# Design review: an antibody Fv against a Triticinae PSMD12/CSN4-like protein

The starting design was an antibody Fv set against a helical surface of a PSMD12/CSN4-like N-terminal domain-containing protein from Triticinae. All structures and binding effects here were computed, not measured.

Target sequence: MLSGIGLDSEIKMLDDTNKLSKCVQIARLYLEDDDAVNAEAFINKASFLVTNSNQEVLNLQYKVCYGRILDLKSCTSILCYLSN

Starting design: VH: QVQLLESGGKLVKPGGSLRLSCAASGFTFSNNSMIWIRQAPGKGLEWISYIYAITGRPIYADSLMGRFTISRDNAKNSLYLQMNSLRTEDTAVYYCARDPLTPKLDDDDDDKYAHWGQGTLVTVSS VL: DIVMTQSPLSLPVTPGEPASISCRSSQSLLDSDGFSLIEWYLQKPGQSPQLLIYLDDERASGVPDRFSGSGSGTDFTLKISRVEAEDAGVYYCMQHSSTPFTFGGGTKVEIK

Here is the predicted structure of the unmutated complex.
């Protein structure tokens, strides 16, 4: 556990990765309840973080969340994004 | 070049209605959540409405009291604000903007920065 | 609604000197969504607002390194390390963490 402040660059890098992971996890929980609106809010927050991320697994999880939001929207009856 | 071009602002009487438009170009409109903001003369910025890119769900500032409706037409690359029951305190320059925090499936990314139109003036006066 | 309070209201600055603008939220932004999302905007005279900082501390494209954002919870700061003449205008913070999204009242930076 970090107990102090003074590691500016390392704290920022860990903080950005933690923010991305938390946004994706929260979006997944909302999607378990079919709540696309709240899931989209967290995927929006993650959008810049994923662009700058080297975390390939998190980046794929983000894309899966995005695809599930598309599937749940009332105007879309086709699951074309997941068929790839 | 990202461009957002508001139109429809004019003088209307209290109680009237008005529809504002925002024409978008230079980016993939359907991937971007969009925002309306207003600025009364000599005053600061006030967020008034937001529409999500994917779900299309609108969100409104509480102060609007249900009088305004945001909508989008992705086929026309256009954002709209329908304003009803207008009051003198609705007098402002109305800006449309895109949200830099917008979900996307990658590919040819547009730039990721908020971009605001030039604004359109709505004057509500007897 | 979360109220964003900016200080100072007006900030005269000599070119080349640092400037600091404060923004405080009426409740912790971490408590509303679990994350704080502060954006900073500059409205130059006669122009539309432009984004300077988003995600608390990320500079928008084309924004010089002299601009930096910091803060957490309820207290947020925009710093300009060396103010230039083109930095004049009204600066706004906005919380993008919890709906409805709300702006601060603005800080007018004047070059003296």
């Amino acid at each position: 556990m970090l107990s102090g402040i003074g590691l500016d660059s390392e704290i920022k890098m860990l903080d950005d990765t933690n923010k991305l992971s938390k946004c994706v996890q929260i979006a997944r929980l909302y999607l378990e309840d079919d709540d696309a609106v709240n899931a989209e809010a967290f995927i929006n927050k993650a959008s810049f973080l994923v662009t700058n991320s080297n975390q390939e697994v998190l980046n794929l999880q983000y894309k899966v969340c995005y695809g599930r939001i598309l599937d749940l929207k009332s105007c879309t009856s086709i699951l074309c994004y997941l068929s790839n | 070049q990202v461009q957002l071009l508001e139109s429809g602002g004019k003088l209307v009487k209290p109680g009237g209605s008005l529809r504002l438009s925002c024409a978008a170009s230079g980016f993939t409109f359907s991937n971007n959540s969009m925002i309306w903001i207003r600025q009364a003369p000599g005053k600061g910025l006030e967020w008034i409405s937001y529409i999500y890119a994917i779900t299309g769900r609108p969100i409104y500032a509480d102060s609007l009291m249900g009088r305004f409706t945001i909508s989008r037409d992705n086929a026309k690359n256009s954002l709209y604000l329908q304003m009803n029951s207008l009051r003198t305190e609705d007098t402002a320059v109305y800006y449309c903007a895109r949200d830099p925090l917008t979900p996307k499936l990658d590919d040819d990314d547009d730039d990721k920065y908020a971009h605001w139109g030039q604004g359109t003036l709505v004057t509500v006066s007897s | 609604d979360i109220v964003m309070t900016q200080s100072p209201l007006s900030l005269p600055v000599t070119p080349g000197e640092p400037a600091s603008i404060s923004c405080r939220s009426s409740q912790s932004l971490l408590d509303s969504d679990g994350f704080s999302l502060i954006e900073w905007y500059l409205q130059k005279p006669g122009q539309s607002p432009q984004l300077l900082i988003y995600l608390d501390d990320e500079r928008a494209s084309g924004v010089p390194d002299r601009f930096s954002g910091s803060g957490s919870g309820t207290d947020f700061t925009l710093k300009i390390s060396r103010v230039e003449a083109e930095d004049a205008g009204v600066y706004y913070c906005m919380q993008h963490s919890s709906t409805p999204f709300t702006f601060g009242g603005g800080t007018k930076v004047e070059i003296k």

Numbering is sequential along each chain. Binder residues are marked HC (heavy chain) or LC (light chain), and unmarked residues are the target's.

CDR-H2 sat around E40, with HC I54 against Y66, I69 and L70 and HC Y50 hydrogen-bonded to N44. CDR-H3 also reached N44 and Y66. The light chain covered F48 and paired LC D33 with K45.

## CDR-L1, CDR-H3 and their neighbours

Following LC F35K + LC S97D, the first mutant was predicted to bind more weakly than the start. LC F35 had rested on K19 and C23, and the LC S97 backbone had hydrogen-bonded to K45. A lysine among target lysines may have been repelled, but no reliable pose emerged to show it.

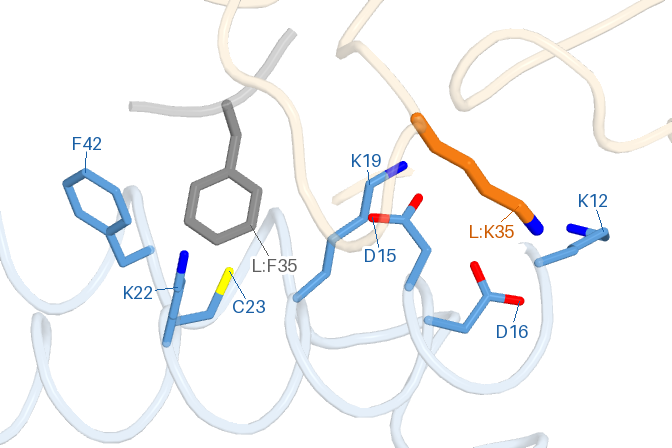
LC F35K is overlaid on the earlier pose near K19, K22 and C23, with the old side chain gray, the new one orange and target residues blue. Only one of the repeated predictions is pictured each time, with dashes for its possible hydrogen bonds; the description keeps to bonds found in a majority of the models.

Once HC P103L + LC Y54D were in the sequence, predicted affinity was lower. The proline had fitted against I43, N44 and Y66, and the tyrosine against F48. The mutant could not be placed with confidence. Losing either loop rigidity or an aromatic partner for F48 could have been responsible.

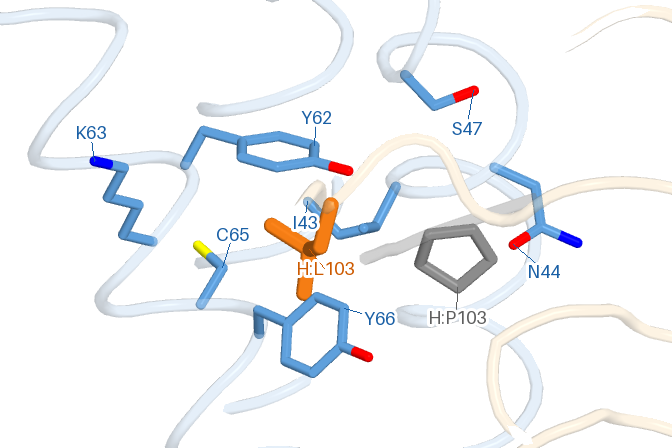
HC P103L is laid onto the earlier pose beside I43, N44 and Y66.

The HC K104G + LC F35L mutant, also built from the start, was the weaker predicted binder. HC K104 had only grazed Y62 and Y66. With the new pose uncertain, a looser CDR-H3 and the loss of the LC F35 ring were both plausible causes.

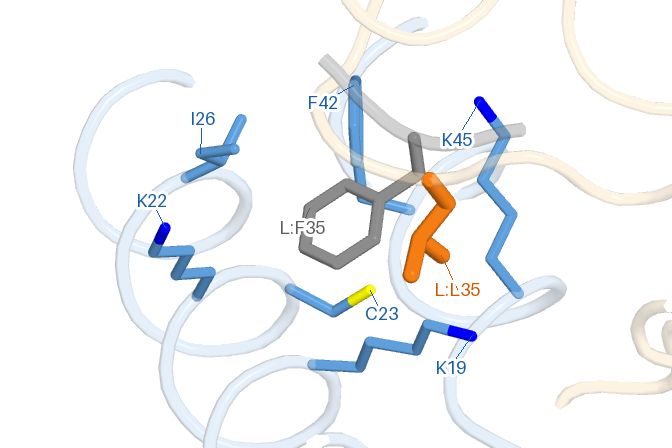
LC F35L is superimposed on the earlier pose near K19, C23 and K45.

## CDR-H2

When HC R57S was applied, modelled binding strengthened, and this mutant became the running best. Both side chains touched V37, while HC P103 lost I43, so the contacts did not explain the gain. A long, charged arginine may simply have been a poor neighbour for valine.

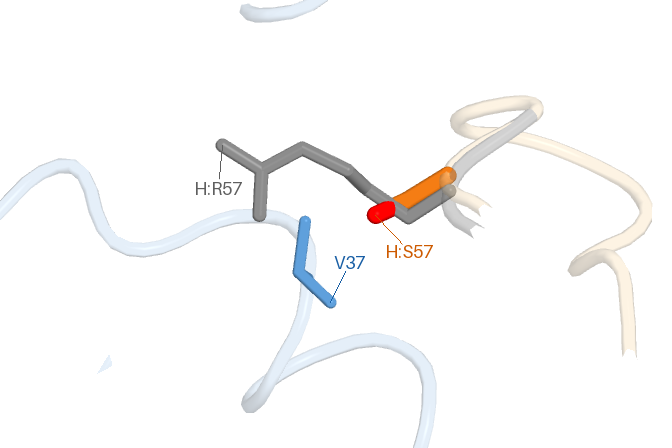
HC R57S is shown beside V37.

Following HC I54L, the design was predicted to bind more strongly, and the swap was kept. Leucine retained the backbone hydrogen bonds to E40 and K73 and the packing against E40, Y66, I69 and L70. Moving the side-chain branch outward perhaps fitted this largely hydrophobic patch better.

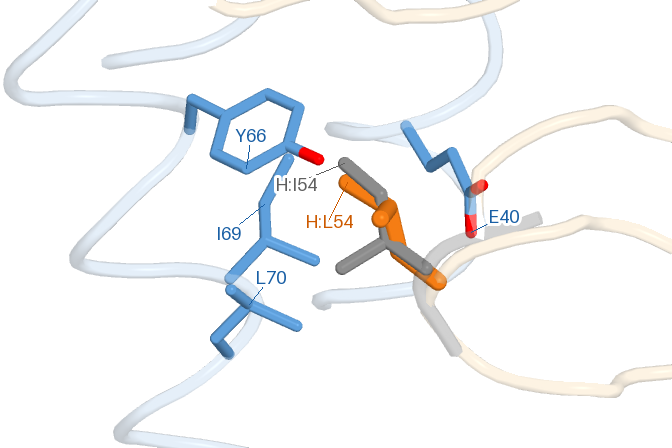
HC I54L is shown among E40, Y66, I69 and L70.

## The surface from K19 to Y66

Once HC L105G + LC G34R + LC L55P were in place, computed affinity was far lower. The leucines had covered Y66 and F48 respectively, and the glycine backbone had bonded to K19. No dependable pose was found. Stripping a hydrophobic side chain, putting arginine near lysine and constraining CDR-L2 with proline could each have hurt.

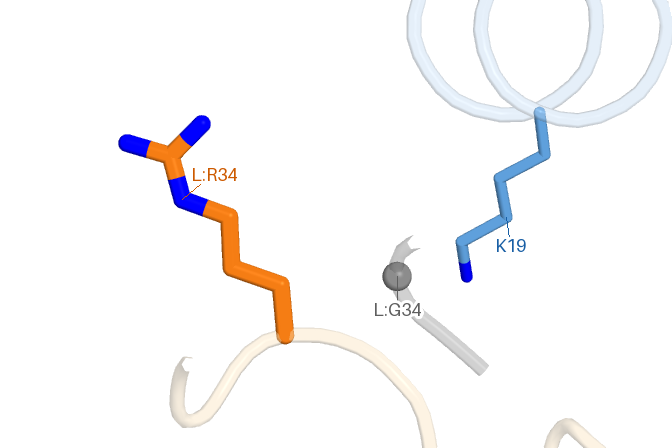
LC G34R is overlaid on the earlier pose next to K19.

The LC S36T + LC Y54W + LC S98E mutant was the stronger predicted binder and replaced the running best. LC positions 36 and 98 made no stable target contact before or after, and LC L37 lost K45. Tryptophan, like tyrosine, lay on F48. Its broader ring was a plausible source of the gain, though it was not tested alone.

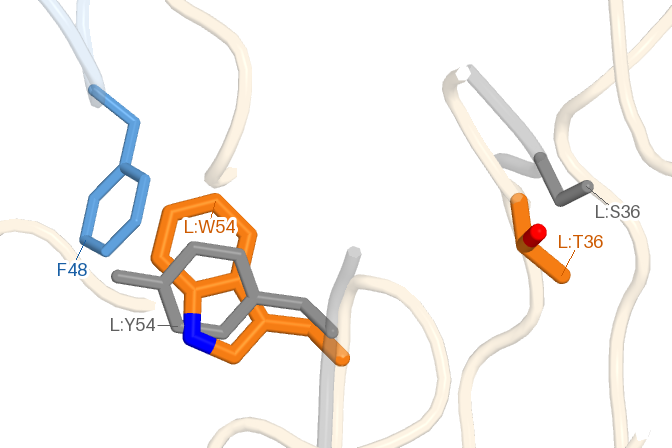
LC Y54W and LC S36T are shown with F48.

When HC L101I + HC T102S were applied, modelled binding strengthened, and both were carried forward. Isoleucine packed against N44, which leucine had only brushed, while serine preserved the backbone hydrogen bond to S47. The closer fit may have helped, but the credit belonged to the pair.

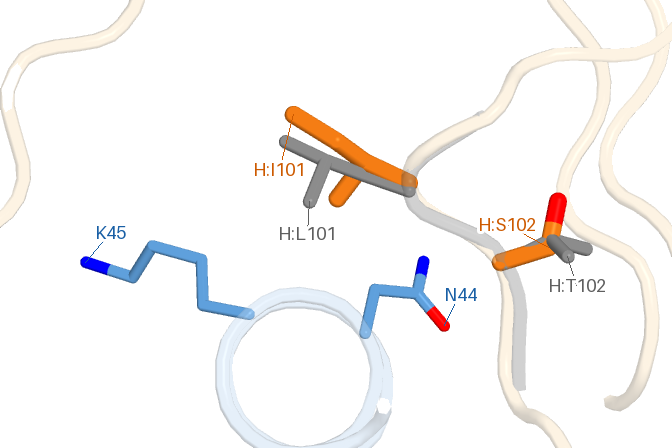
HC L101I and HC T102S are shown near N44 and K45.

Following LC D33Y, the design was expected to bind about as strongly as before, and the running best stood. The salt bridge to K45 gave way to packing on I26 and F42. Elsewhere, HC L105 gained K63 and LC S32 lost its backbone bond to K22. The gains and losses apparently cancelled.

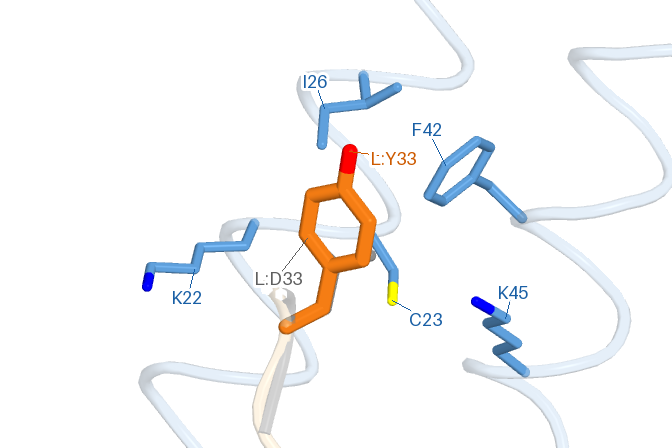
LC D33Y is shown with I26, F42 and K45.

Once HC L105V was in the sequence, predicted affinity was essentially unchanged, and the swap was not kept. The shorter valine lost steady contact with Y66, but HC N31 gained a hydrogen bond to that tyrosine, possibly compensating.

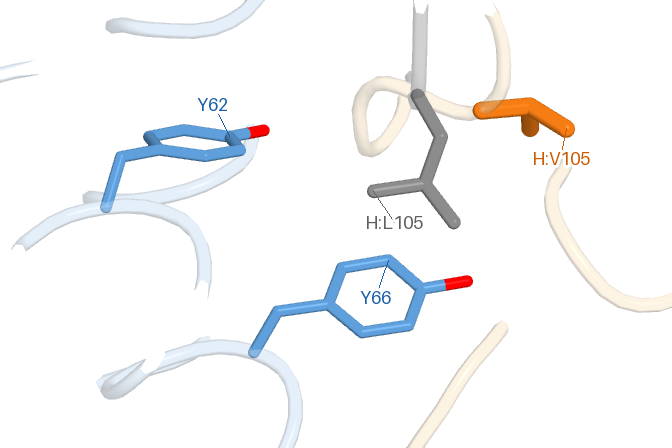
HC L105V is shown near Y62 and Y66.

The HC S33G + HC K104F mutant was predicted to be much weaker than the running best. Glycine gave up a glancing contact with N44. Phenylalanine lost the backbone hydrogen bond that lysine had made to Y62 and only skimmed S47 and T51. Bonds gained from HC N31 to Y66 and HC L54 to K73 did not offset this. CDR-H3 may have shifted, though either swap could have mattered.

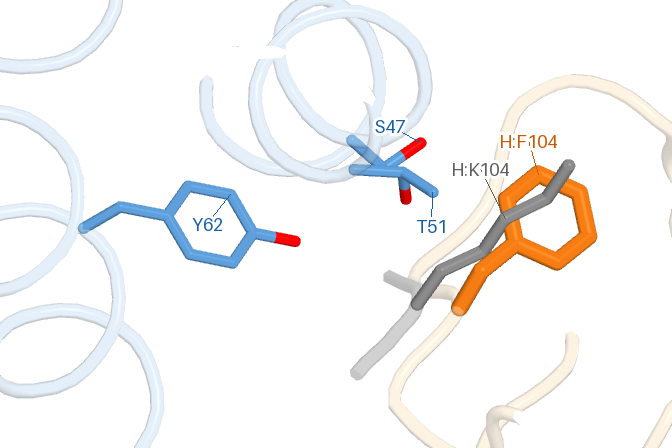
HC K104F is shown with S47, T51 and Y62.

## Around V37, E40 and F48

When HC T55W was applied, modelled binding weakened. Tryptophan kept A36, V37 and the backbone bond to E40, and reached L72 and K73. However, threonine's side-chain hydrogen bond to E40 disappeared, and HC S57 came off V37. The large ring may have crowded the loop despite touching more of the target.

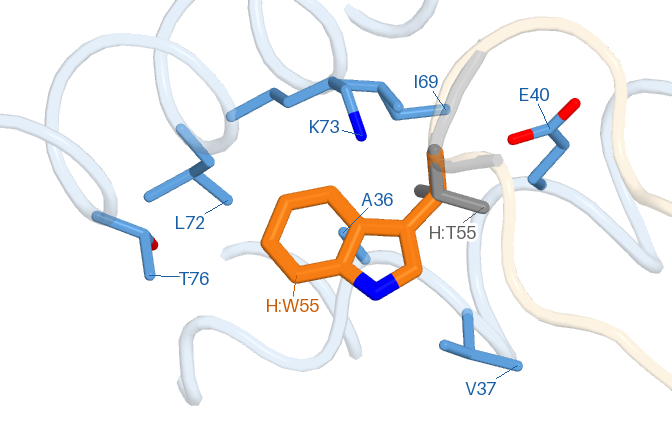
HC T55W is shown with A36, V37, E40, L72 and K73.

Following HC Y52F + HC T55A + HC S57D, the design was predicted to bind about as well as the running best, which stayed. Phenylalanine kept tyrosine's packing on V37, E40 and A41, and aspartate still touched V37. Alanine kept its predecessor's contacts except the side-chain bond to E40. That bond thus looked dispensable, at least in this combination, pointing to bulk as tryptophan's problem.

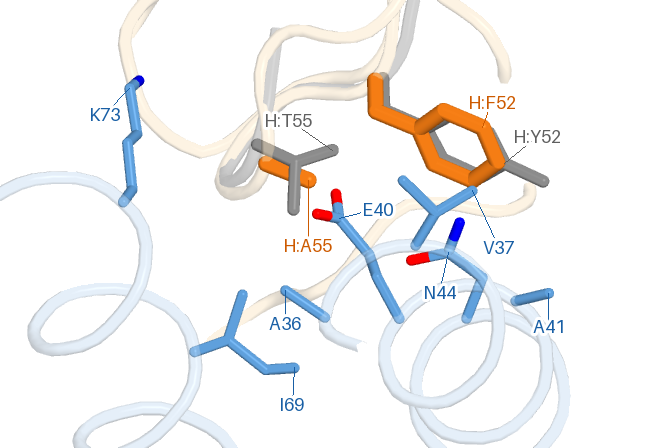
HC T55A and HC Y52F are shown around A36, V37, E40 and A41.

Once HC S57R + LC W54Y restored two starting residues, computed affinity was lower. They still met V37 and F48 respectively, but HC Y52 lost V37, and new contacts elsewhere with K73, E40 and C23 did not compensate. This agreed with the earlier preference for serine without isolating the tryptophan's contribution.

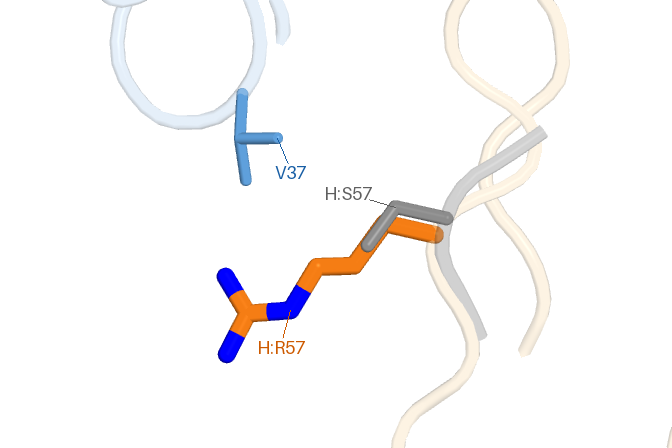
HC S57R is shown next to V37.

The HC L54M + HC I101L + LC L55I mutant was the weaker predicted binder. Methionine covered the same patch as leucine and added a backbone bond to K73, and LC I55 stayed on F48. HC L101 only brushed N44, K45 and F48. Looser packing at N44 fitted the earlier result there, but the other swaps could also have contributed.

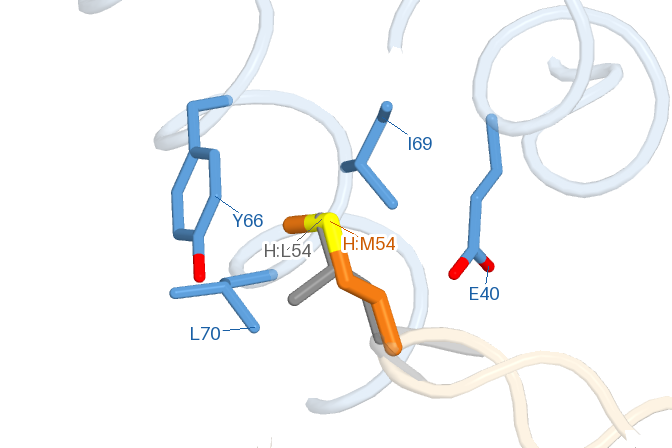
HC L54M is shown among E40, Y66, I69 and L70.

## What the target wants

The best design combined HC I54L + HC R57S + HC L101I + HC T102S + LC S36T + LC Y54W + LC S98E. It was predicted to bind far more strongly than the start, with a confidently modelled interface.

Final design: VH: QVQLLESGGKLVKPGGSLRLSCAASGFTFSNNSMIWIRQAPGKGLEWISYIYALTGSPIYADSLMGRFTISRDNAKNSLYLQMNSLRTEDTAVYYCARDPISPKLDDDDDDKYAHWGQGTLVTVSS VL: DIVMTQSPLSLPVTPGEPASISCRSSQSLLDSDGFTLIEWYLQKPGQSPQLLIWLDDERASGVPDRFSGSGSGTDFTLKISRVEAEDAGVYYCMQHSETPFTFGGGTKVEIK

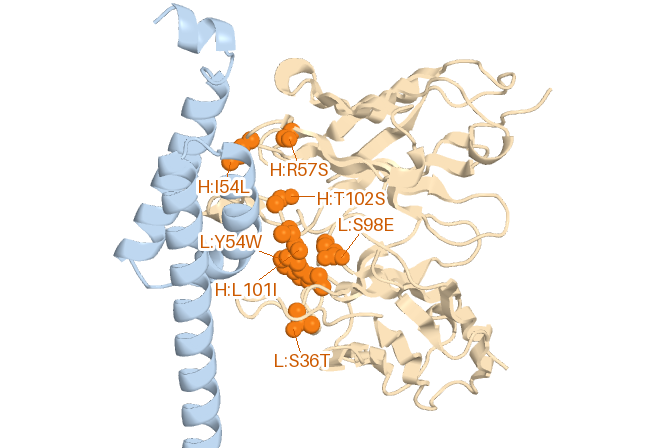
The final complex is shown with the target pale blue, the binder pale orange and the side chains that differ from the start as orange spheres.

The predictions favored a close-fitting CDR-H2 with backbone hydrogen bonds to E40. That meant leucine at HC 54 against Y66, I69 and L70, an aromatic ring at HC 52, and small side chains at HC 55 and HC 57. In CDR-H3, they favored HC I101 on N44 together with HC S102, while retaining HC P103 and HC K104.

On the light chain, the favored design covered F48 with LC W54 and LC L55, and set LC F35 against K19, C23, K45 and L49. Acidic residues met target lysines, with LC D31 and LC D33 at K45 and HC D106 at K63, although LC 33 also tolerated tyrosine.

The clearest things to avoid were tryptophan at HC 55 and arginine at HC 57. Mutants that replaced LC F35, HC P103 or HC K104, or added positive charge to CDR-L1, also had weaker predicted binding, though always with other swaps present.